# A nanobody against a thioesterase domain, one substitution at a time

The surface this nanobody covers combines a nonpolar stretch of helix, an exposed strand edge and a charged patch on a neighbouring strand. It belongs to a thioesterase domain-containing protein from Alphaproteobacteria. All structures and outcomes here are a model's predictions, plausible but untested by experiment.

Target sequence: MRRGEVCLSAPLRPETSQQQGFGHAALAFGLGDSAAGYAALTVMPEGREVVTSEMKIHLLAPARGLRLIARGRVVKPGRRLVIVSADVFAEEDGAETHIALLTGTMVPV

Starting nanobody: QVQLQESGGGLVQPGGSLRLSCAASGTTLSLSTNGWYRQAPGKERELVASIKPDGFPIYAESVEGRFTISRDNVKNTLYLQMNSLKPEDTAMYYCRDRRTRSWGQGTQVTVSS

Each step makes one substitution in the nanobody and compares it with the incumbent, the best design so far. Numbering runs sequentially along each chain rather than by an antibody scheme, and target residues are always marked as such.

## Step 1. What does Arg98 to Phe do?

Result: The modelled interface deteriorates sharply. In CDR3, Arg98 lies against target Tyr38 and forms a salt bridge with target Glu49. Phenylalanine cannot pair with that charge, which may be why the model finds no convincing placement for the nanobody.

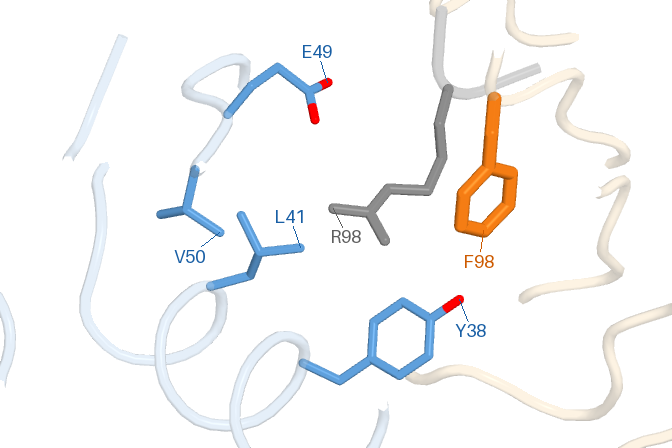
Arg98 to Phe near target Tyr38 and Glu49, with the old side chain gray, the new one orange and target residues blue. Here and below, any dashes link polar atoms that lie close in one sampled model; the text follows the consensus of the predictions, so the two can differ.

## Step 2. How does Thr33 to Gln fare?

Result: The modelled interface holds level, and the incumbent stays. This CDR1 threonine only grazes target Tyr38, and the longer glutamine merely adds a brush with target Ser34. Framework Glu46 loses its contact with target Met1 at no apparent cost.

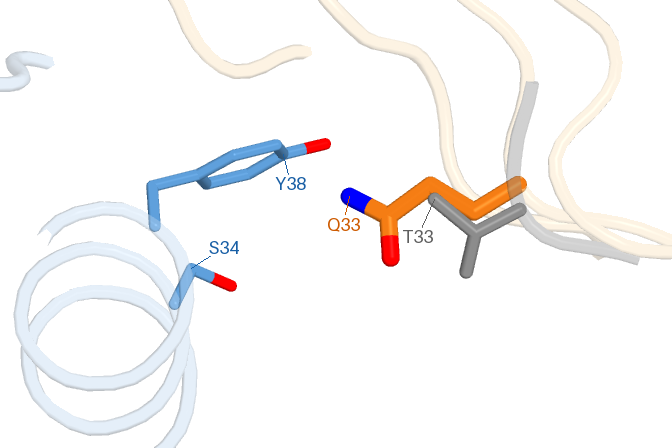
Thr33 to Gln beside target Ser34 and Tyr38.

## Step 3. What follows from Asp54 to Glu?

Result: The modelled interface is essentially unchanged, so Asp54 remains. Neither acid makes lasting contact with the target from this CDR2 position. Nanobody Lys52 gains a hydrogen bond to the backbone of target Gly30, while the contact with target Met1 again disappears.

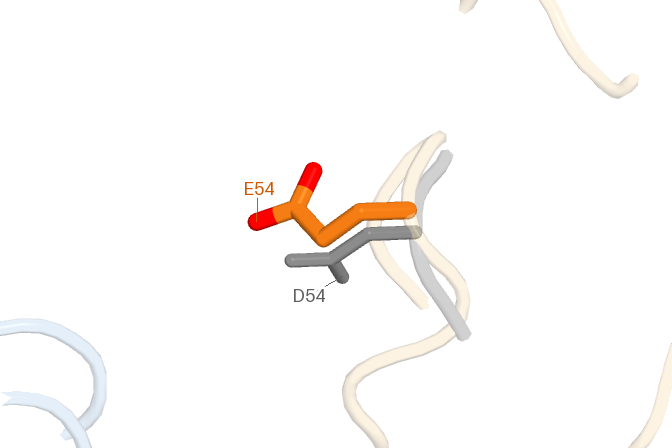
Asp54 to Glu, with no target residue close enough to draw.

## Step 4. What about Arg101 to Gly?

Result: The modelled interface deteriorates. Arg101, in CDR3, rests on target Glu49 and hydrogen-bonds to the backbone of target Val109. Glycine has no side chain to reach either, and the docking becomes uncertain.

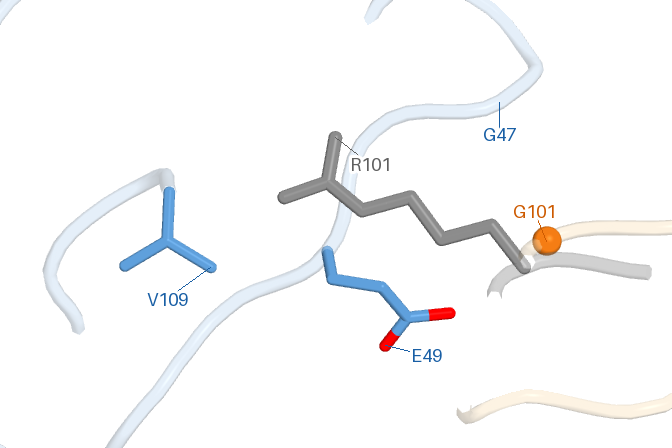
Arg101 to Gly near target Glu49 and Val109.

## Step 5. Where does Ile58 to Val lead?

Result: The modelled interface improves, and Val58 joins the incumbent. In CDR2, isoleucine packs against target Leu8, Leu31 and Tyr38, while the smaller valine keeps only the leucines. The framework also loses contacts with target Met1, Cys7 and Glu46. Valine may fit this hydrophobic spot more comfortably, but the contacts do not explain the gain.

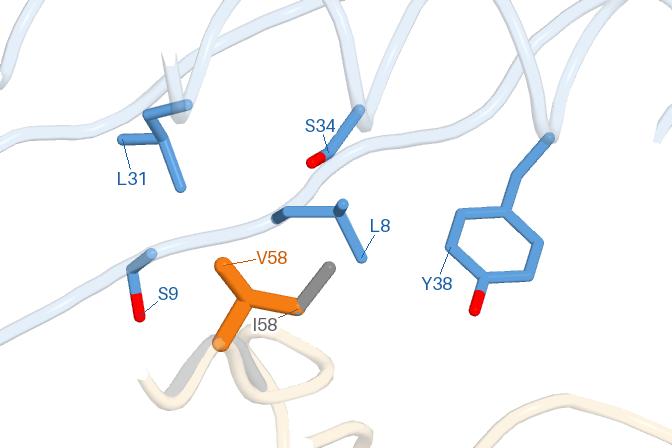
Ile58 to Val among target Leu8, Leu31 and Tyr38.

## Step 6. What is the effect of Phe56 to Met?

Result: The modelled interface neither gains nor loses, and Phe56 stays. This CDR2 ring sits on target Leu27. Methionine keeps that helix contact and also reaches target Gly30, suggesting that a flexible nonpolar side chain serves about as well.

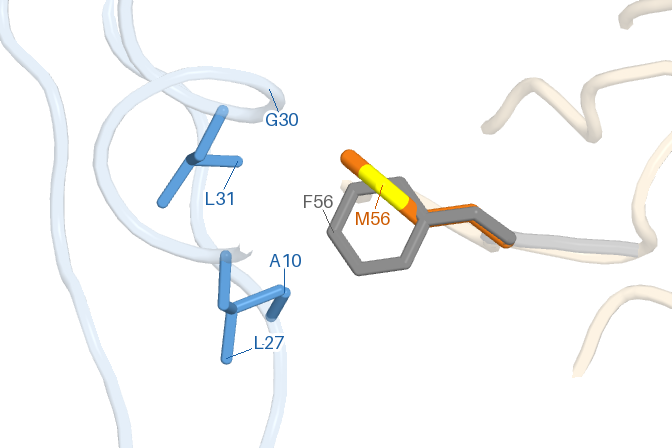
Phe56 to Met beside target Leu27 and Gly30.

## Step 7. How does Val58 to Tyr turn out?

Result: The modelled interface deteriorates severely. Valine nestles against target Leu8 and Leu31, whereas tyrosine leaves no reliable docked arrangement. Its large ring probably cannot fit between the target's strand and helix.

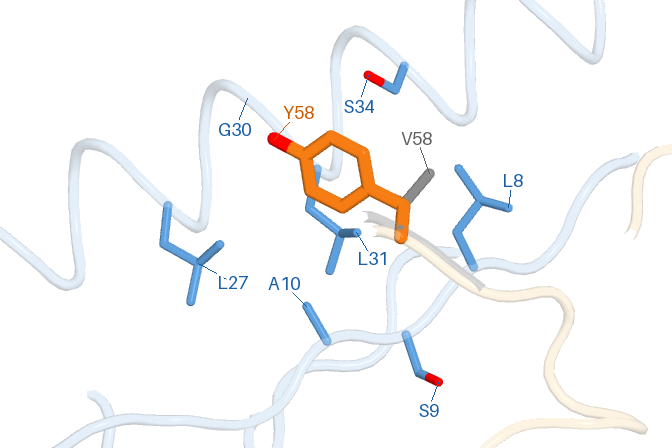
Val58 to Tyr among target Leu8, Leu31 and Ser34.

## Step 8. What happens with Tyr59 to Gly?

Result: There is no real change in the modelled interface, so Tyr59 is retained. This CDR2 residue hydrogen-bonds to target Ser9 backbone to backbone, which glycine can do equally well. Framework Glu61 also regains its backbone bond with target Cys7.

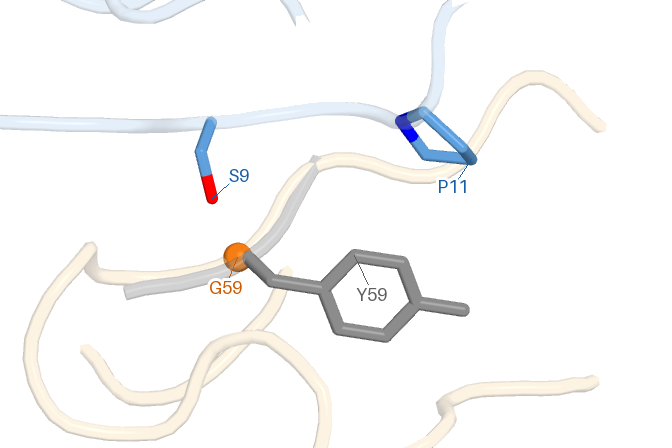
Tyr59 to Gly near target Ser9 and Pro11.

## Step 9. What does Arg101 to Ile do?

Result: The modelled interface deteriorates badly, with no trustworthy docking. Arginine's contacts with target Glu49 and the Val109 backbone are in a polar setting, which likely suits a branched hydrocarbon poorly.

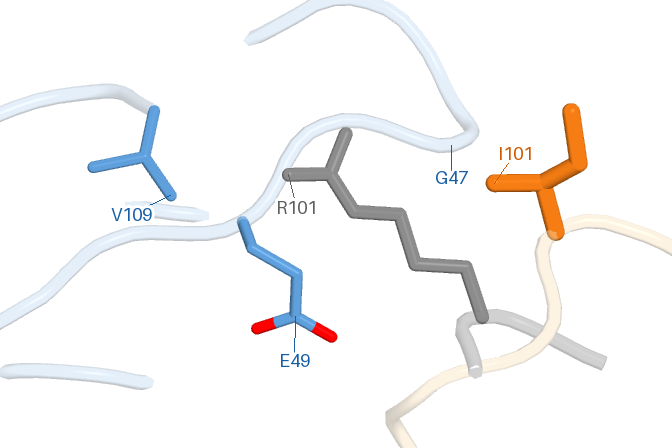
Arg101 to Ile near target Glu49 and Val109.

## Step 10. How does Ser50 to Asn fare?

Result: The modelled interface deteriorates steeply. Ser50, in CDR2, lies against target Tyr38 and hydrogen-bonds to it. Asparagine is also polar, yet the model cannot settle on a complex, perhaps because the larger amide crowds the ring.

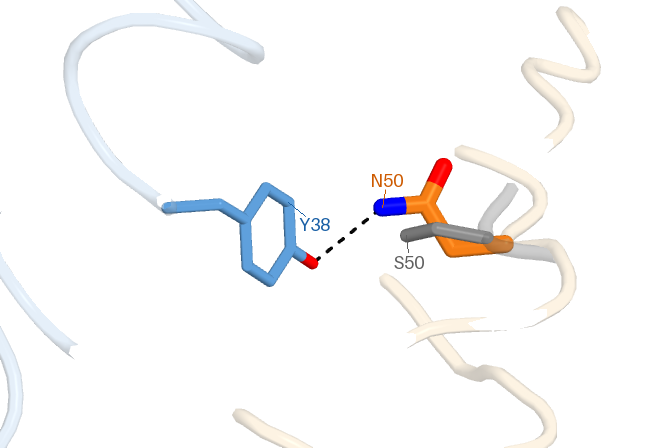
Ser50 to Asn beside target Tyr38.

## Step 11. What follows from Arg101 to Gln?

Result: The modelled interface deteriorates. Shorter and uncharged, glutamine only skims target Gly47 and Glu49 and makes no bond to target Val109. Nanobody Arg98 also stops packing against target Glu49. Polarity alone seems insufficient here.

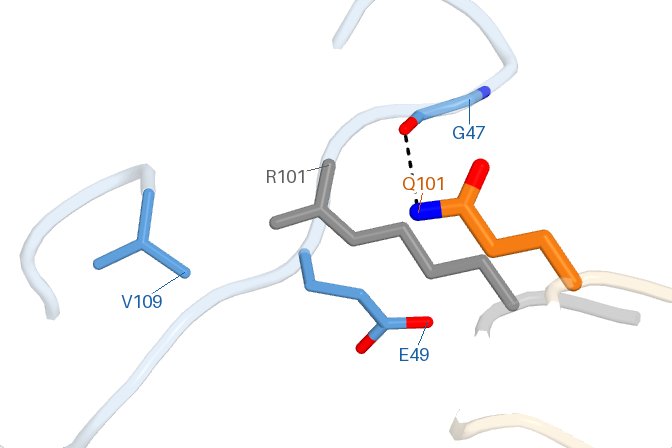
Arg101 to Gln near target Gly47, Glu49 and Val109.

## Step 12. What about Arg101 to Phe?

Result: Here the modelled interface deteriorates greatly, and the nanobody's position is unresolved. Phenylalanine offers bulk, but its ring can neither hydrogen-bond to target Val109 nor complement the charge of target Glu49.

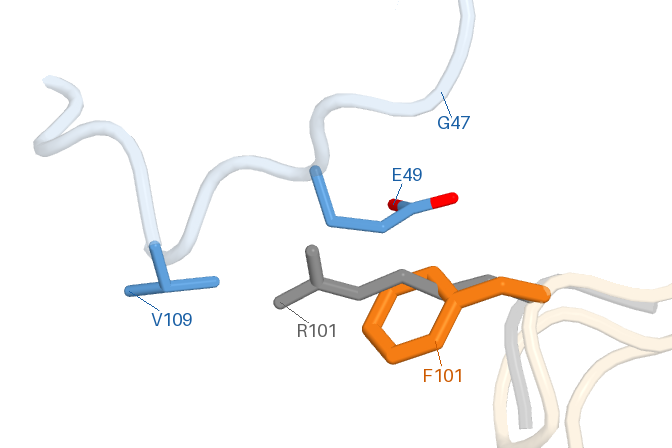
Arg101 to Phe near target Glu49 and Val109.

## Step 13. And Arg101 to Tyr?

Result: The modelled interface again deteriorates sharply, with no dependable placement. Tyrosine's hydroxyl can donate a hydrogen bond, but apparently cannot replace arginine at target Glu49 and Val109. Reach, flexibility and positive charge probably matter together.

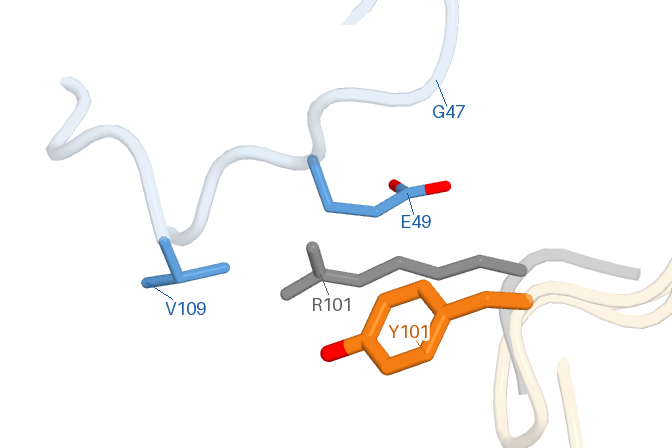
Arg101 to Tyr near target Glu49 and Val109.

## Step 14. Where does Arg98 to Tyr lead?

Result: The modelled interface deteriorates heavily. Arginine packs against target Tyr38 and Glu49 and pairs with the latter's charge. A neutral tyrosine cannot form that salt bridge, and no clear complex emerges.

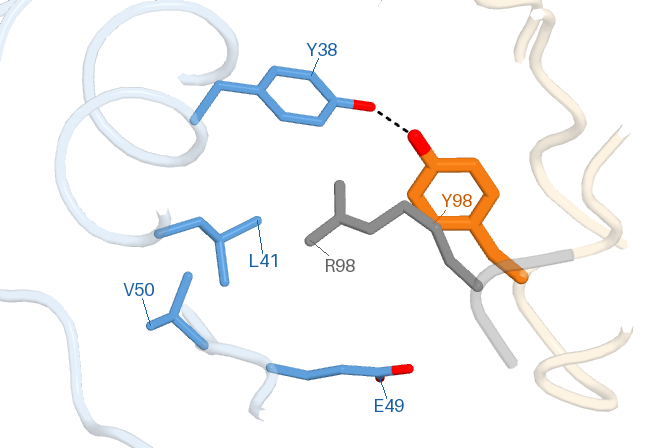
Arg98 to Tyr near target Tyr38 and Glu49.

## Step 15. What is the effect of Pro57 to Ala?

Result: The modelled interface improves, and Ala57 is carried forward with Val58. Both proline and alanine make only glancing contact with target Ala10, but neighbouring Phe56 now packs against target Leu31. Removing proline's backbone constraint may let CDR2 settle better on the helix.

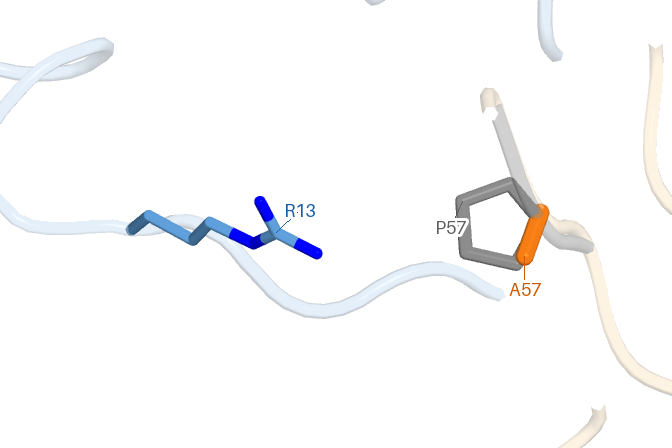
Pro57 to Ala near target Arg13.

## Step 16. How does Arg98 to Tyr fare in the new incumbent?

Result: The modelled interface deteriorates markedly. This time tyrosine is placed, and it preserves arginine's hydrogen bond to target Tyr38 and its packing on target Tyr38 and Glu49. The salt bridge is gone, however, and nanobody Ser50 no longer packs on target Tyr38. The missing charge is the likeliest cause.

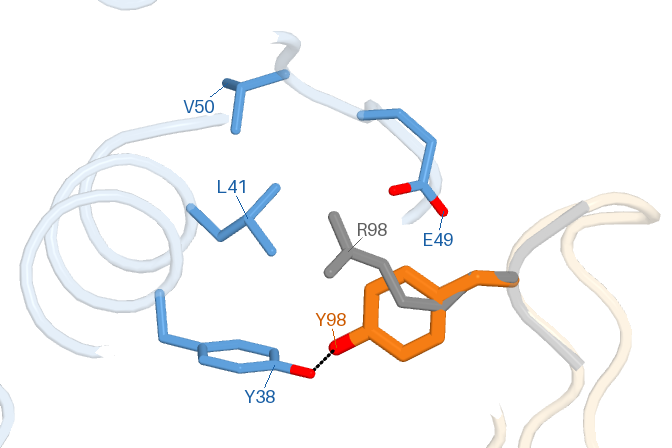
Arg98 to Tyr beside target Tyr38, Leu41 and Glu49.

## Step 17. What happens with Tyr59 to Trp?

Result: The modelled interface improves, and Trp59 enters the incumbent. The backbone bond to target Ser9 persists, and the broad indole adds packing against target Ala10, Pro11 and Gln18. Nanobody Phe56 now touches target Gln19, while the backbones of Ala57 and framework Ile69 hydrogen-bond to target Gln19 and Gln18, respectively. Engaging this target loop may contribute to the gain.

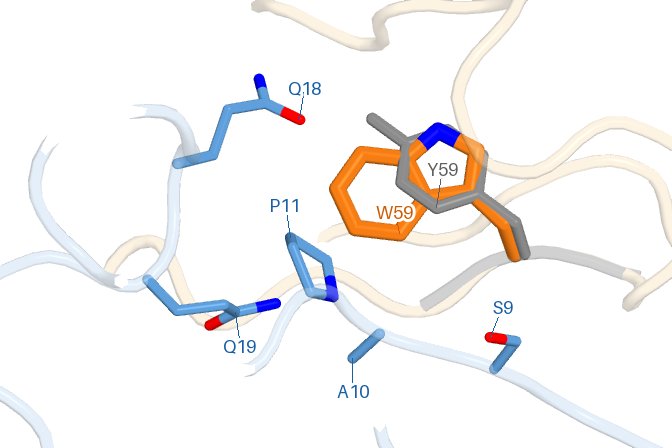
Tyr59 to Trp among target Ala10, Pro11, Gln18 and Gln19.

## Step 18. How does Trp59 to Thr turn out?

Result: The modelled interface stays about level, and Trp59 is kept. Threonine holds the backbone bond to target Ser9 but gives up the indole's packing. Phe56 loses contact with target Phe22, and Ala57 its bond to target Gln19. Perhaps in compensation, nanobody Glu61 gains a salt bridge with target Arg67 and no longer sits near the like-charged target Glu96. Tryptophan's extra contacts therefore look dispensable.

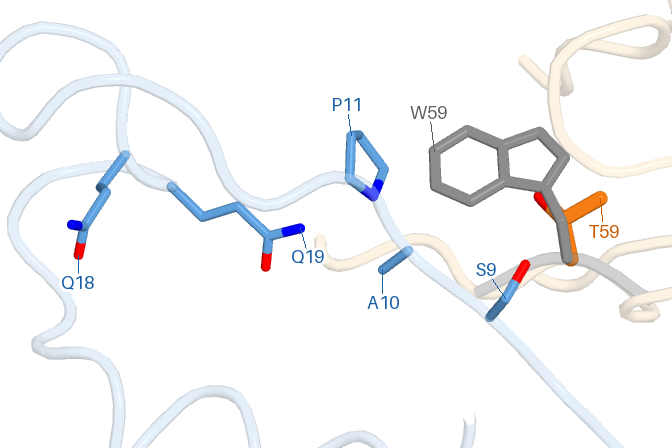
Trp59 to Thr near target Ser9, Pro11 and Gln18.

## Step 19. What does Arg98 to Ile do?

Result: The modelled interface deteriorates drastically. Isoleucine still touches target Glu49, but loses the salt bridge along with the packing and hydrogen bond to target Tyr38. Like the aromatic replacements, it leaves that acid without one of its positive partners.

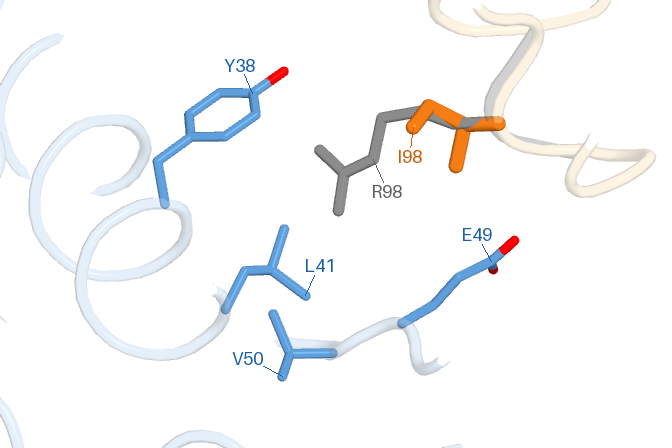
Arg98 to Ile near target Tyr38 and Glu49.

## What this target wants from a binder

The best design combines Ile58 to Val, Pro57 to Ala and Tyr59 to Trp. Its modelled interface is much improved over the start and is predicted with confidence.

Final nanobody: QVQLQESGGGLVQPGGSLRLSCAASGTTLSLSTNGWYRQAPGKERELVASIKPDGFAVWAESVEGRFTISRDNVKNTLYLQMNSLKPEDTAMYYCRDRRTRSWGQGTQVTVSS

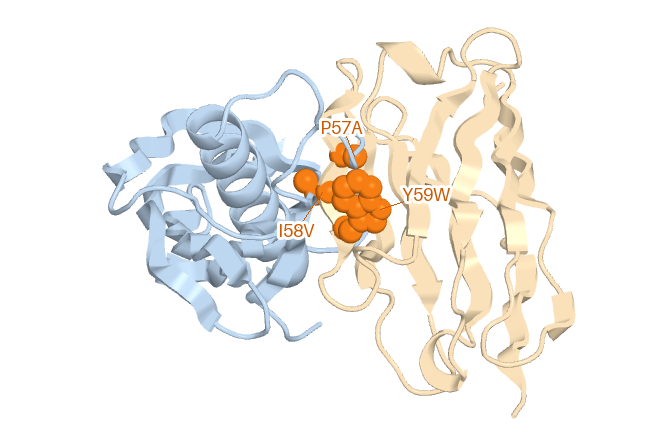
The final complex, with the target pale blue, the nanobody pale orange and the side chains that differ from the start as orange spheres.

The predictions favor arginines in CDR3 around target Glu49. Arg98 supplies a salt bridge and touches target Tyr38, while Arg101 reaches the backbone of target Val109. Every replacement tried at either position fares worse. Arg96 also pairs with target Glu49, though it is never varied.

In CDR2, they favor compact side chains where space looks tight: serine at 50 against target Tyr38, and valine at 58 against target Leu8 and Leu31. Position 56 accepts phenylalanine or methionine on the helix, and alanine is preferred to proline at 57. Position 59 bonds to the target's strand edge through its backbone and tolerates varied side chains, with tryptophan ahead of tyrosine and threonine about equal to tryptophan. Framework Glu61 and Glu64 extend the interface toward target Cys7 and Arg67, while the changes tried at 33 and 54 matter little.

The changes to avoid, on these predictions, are neutral residues at 98 or 101, a bulky ring at 58 and a larger side chain such as asparagine at 50.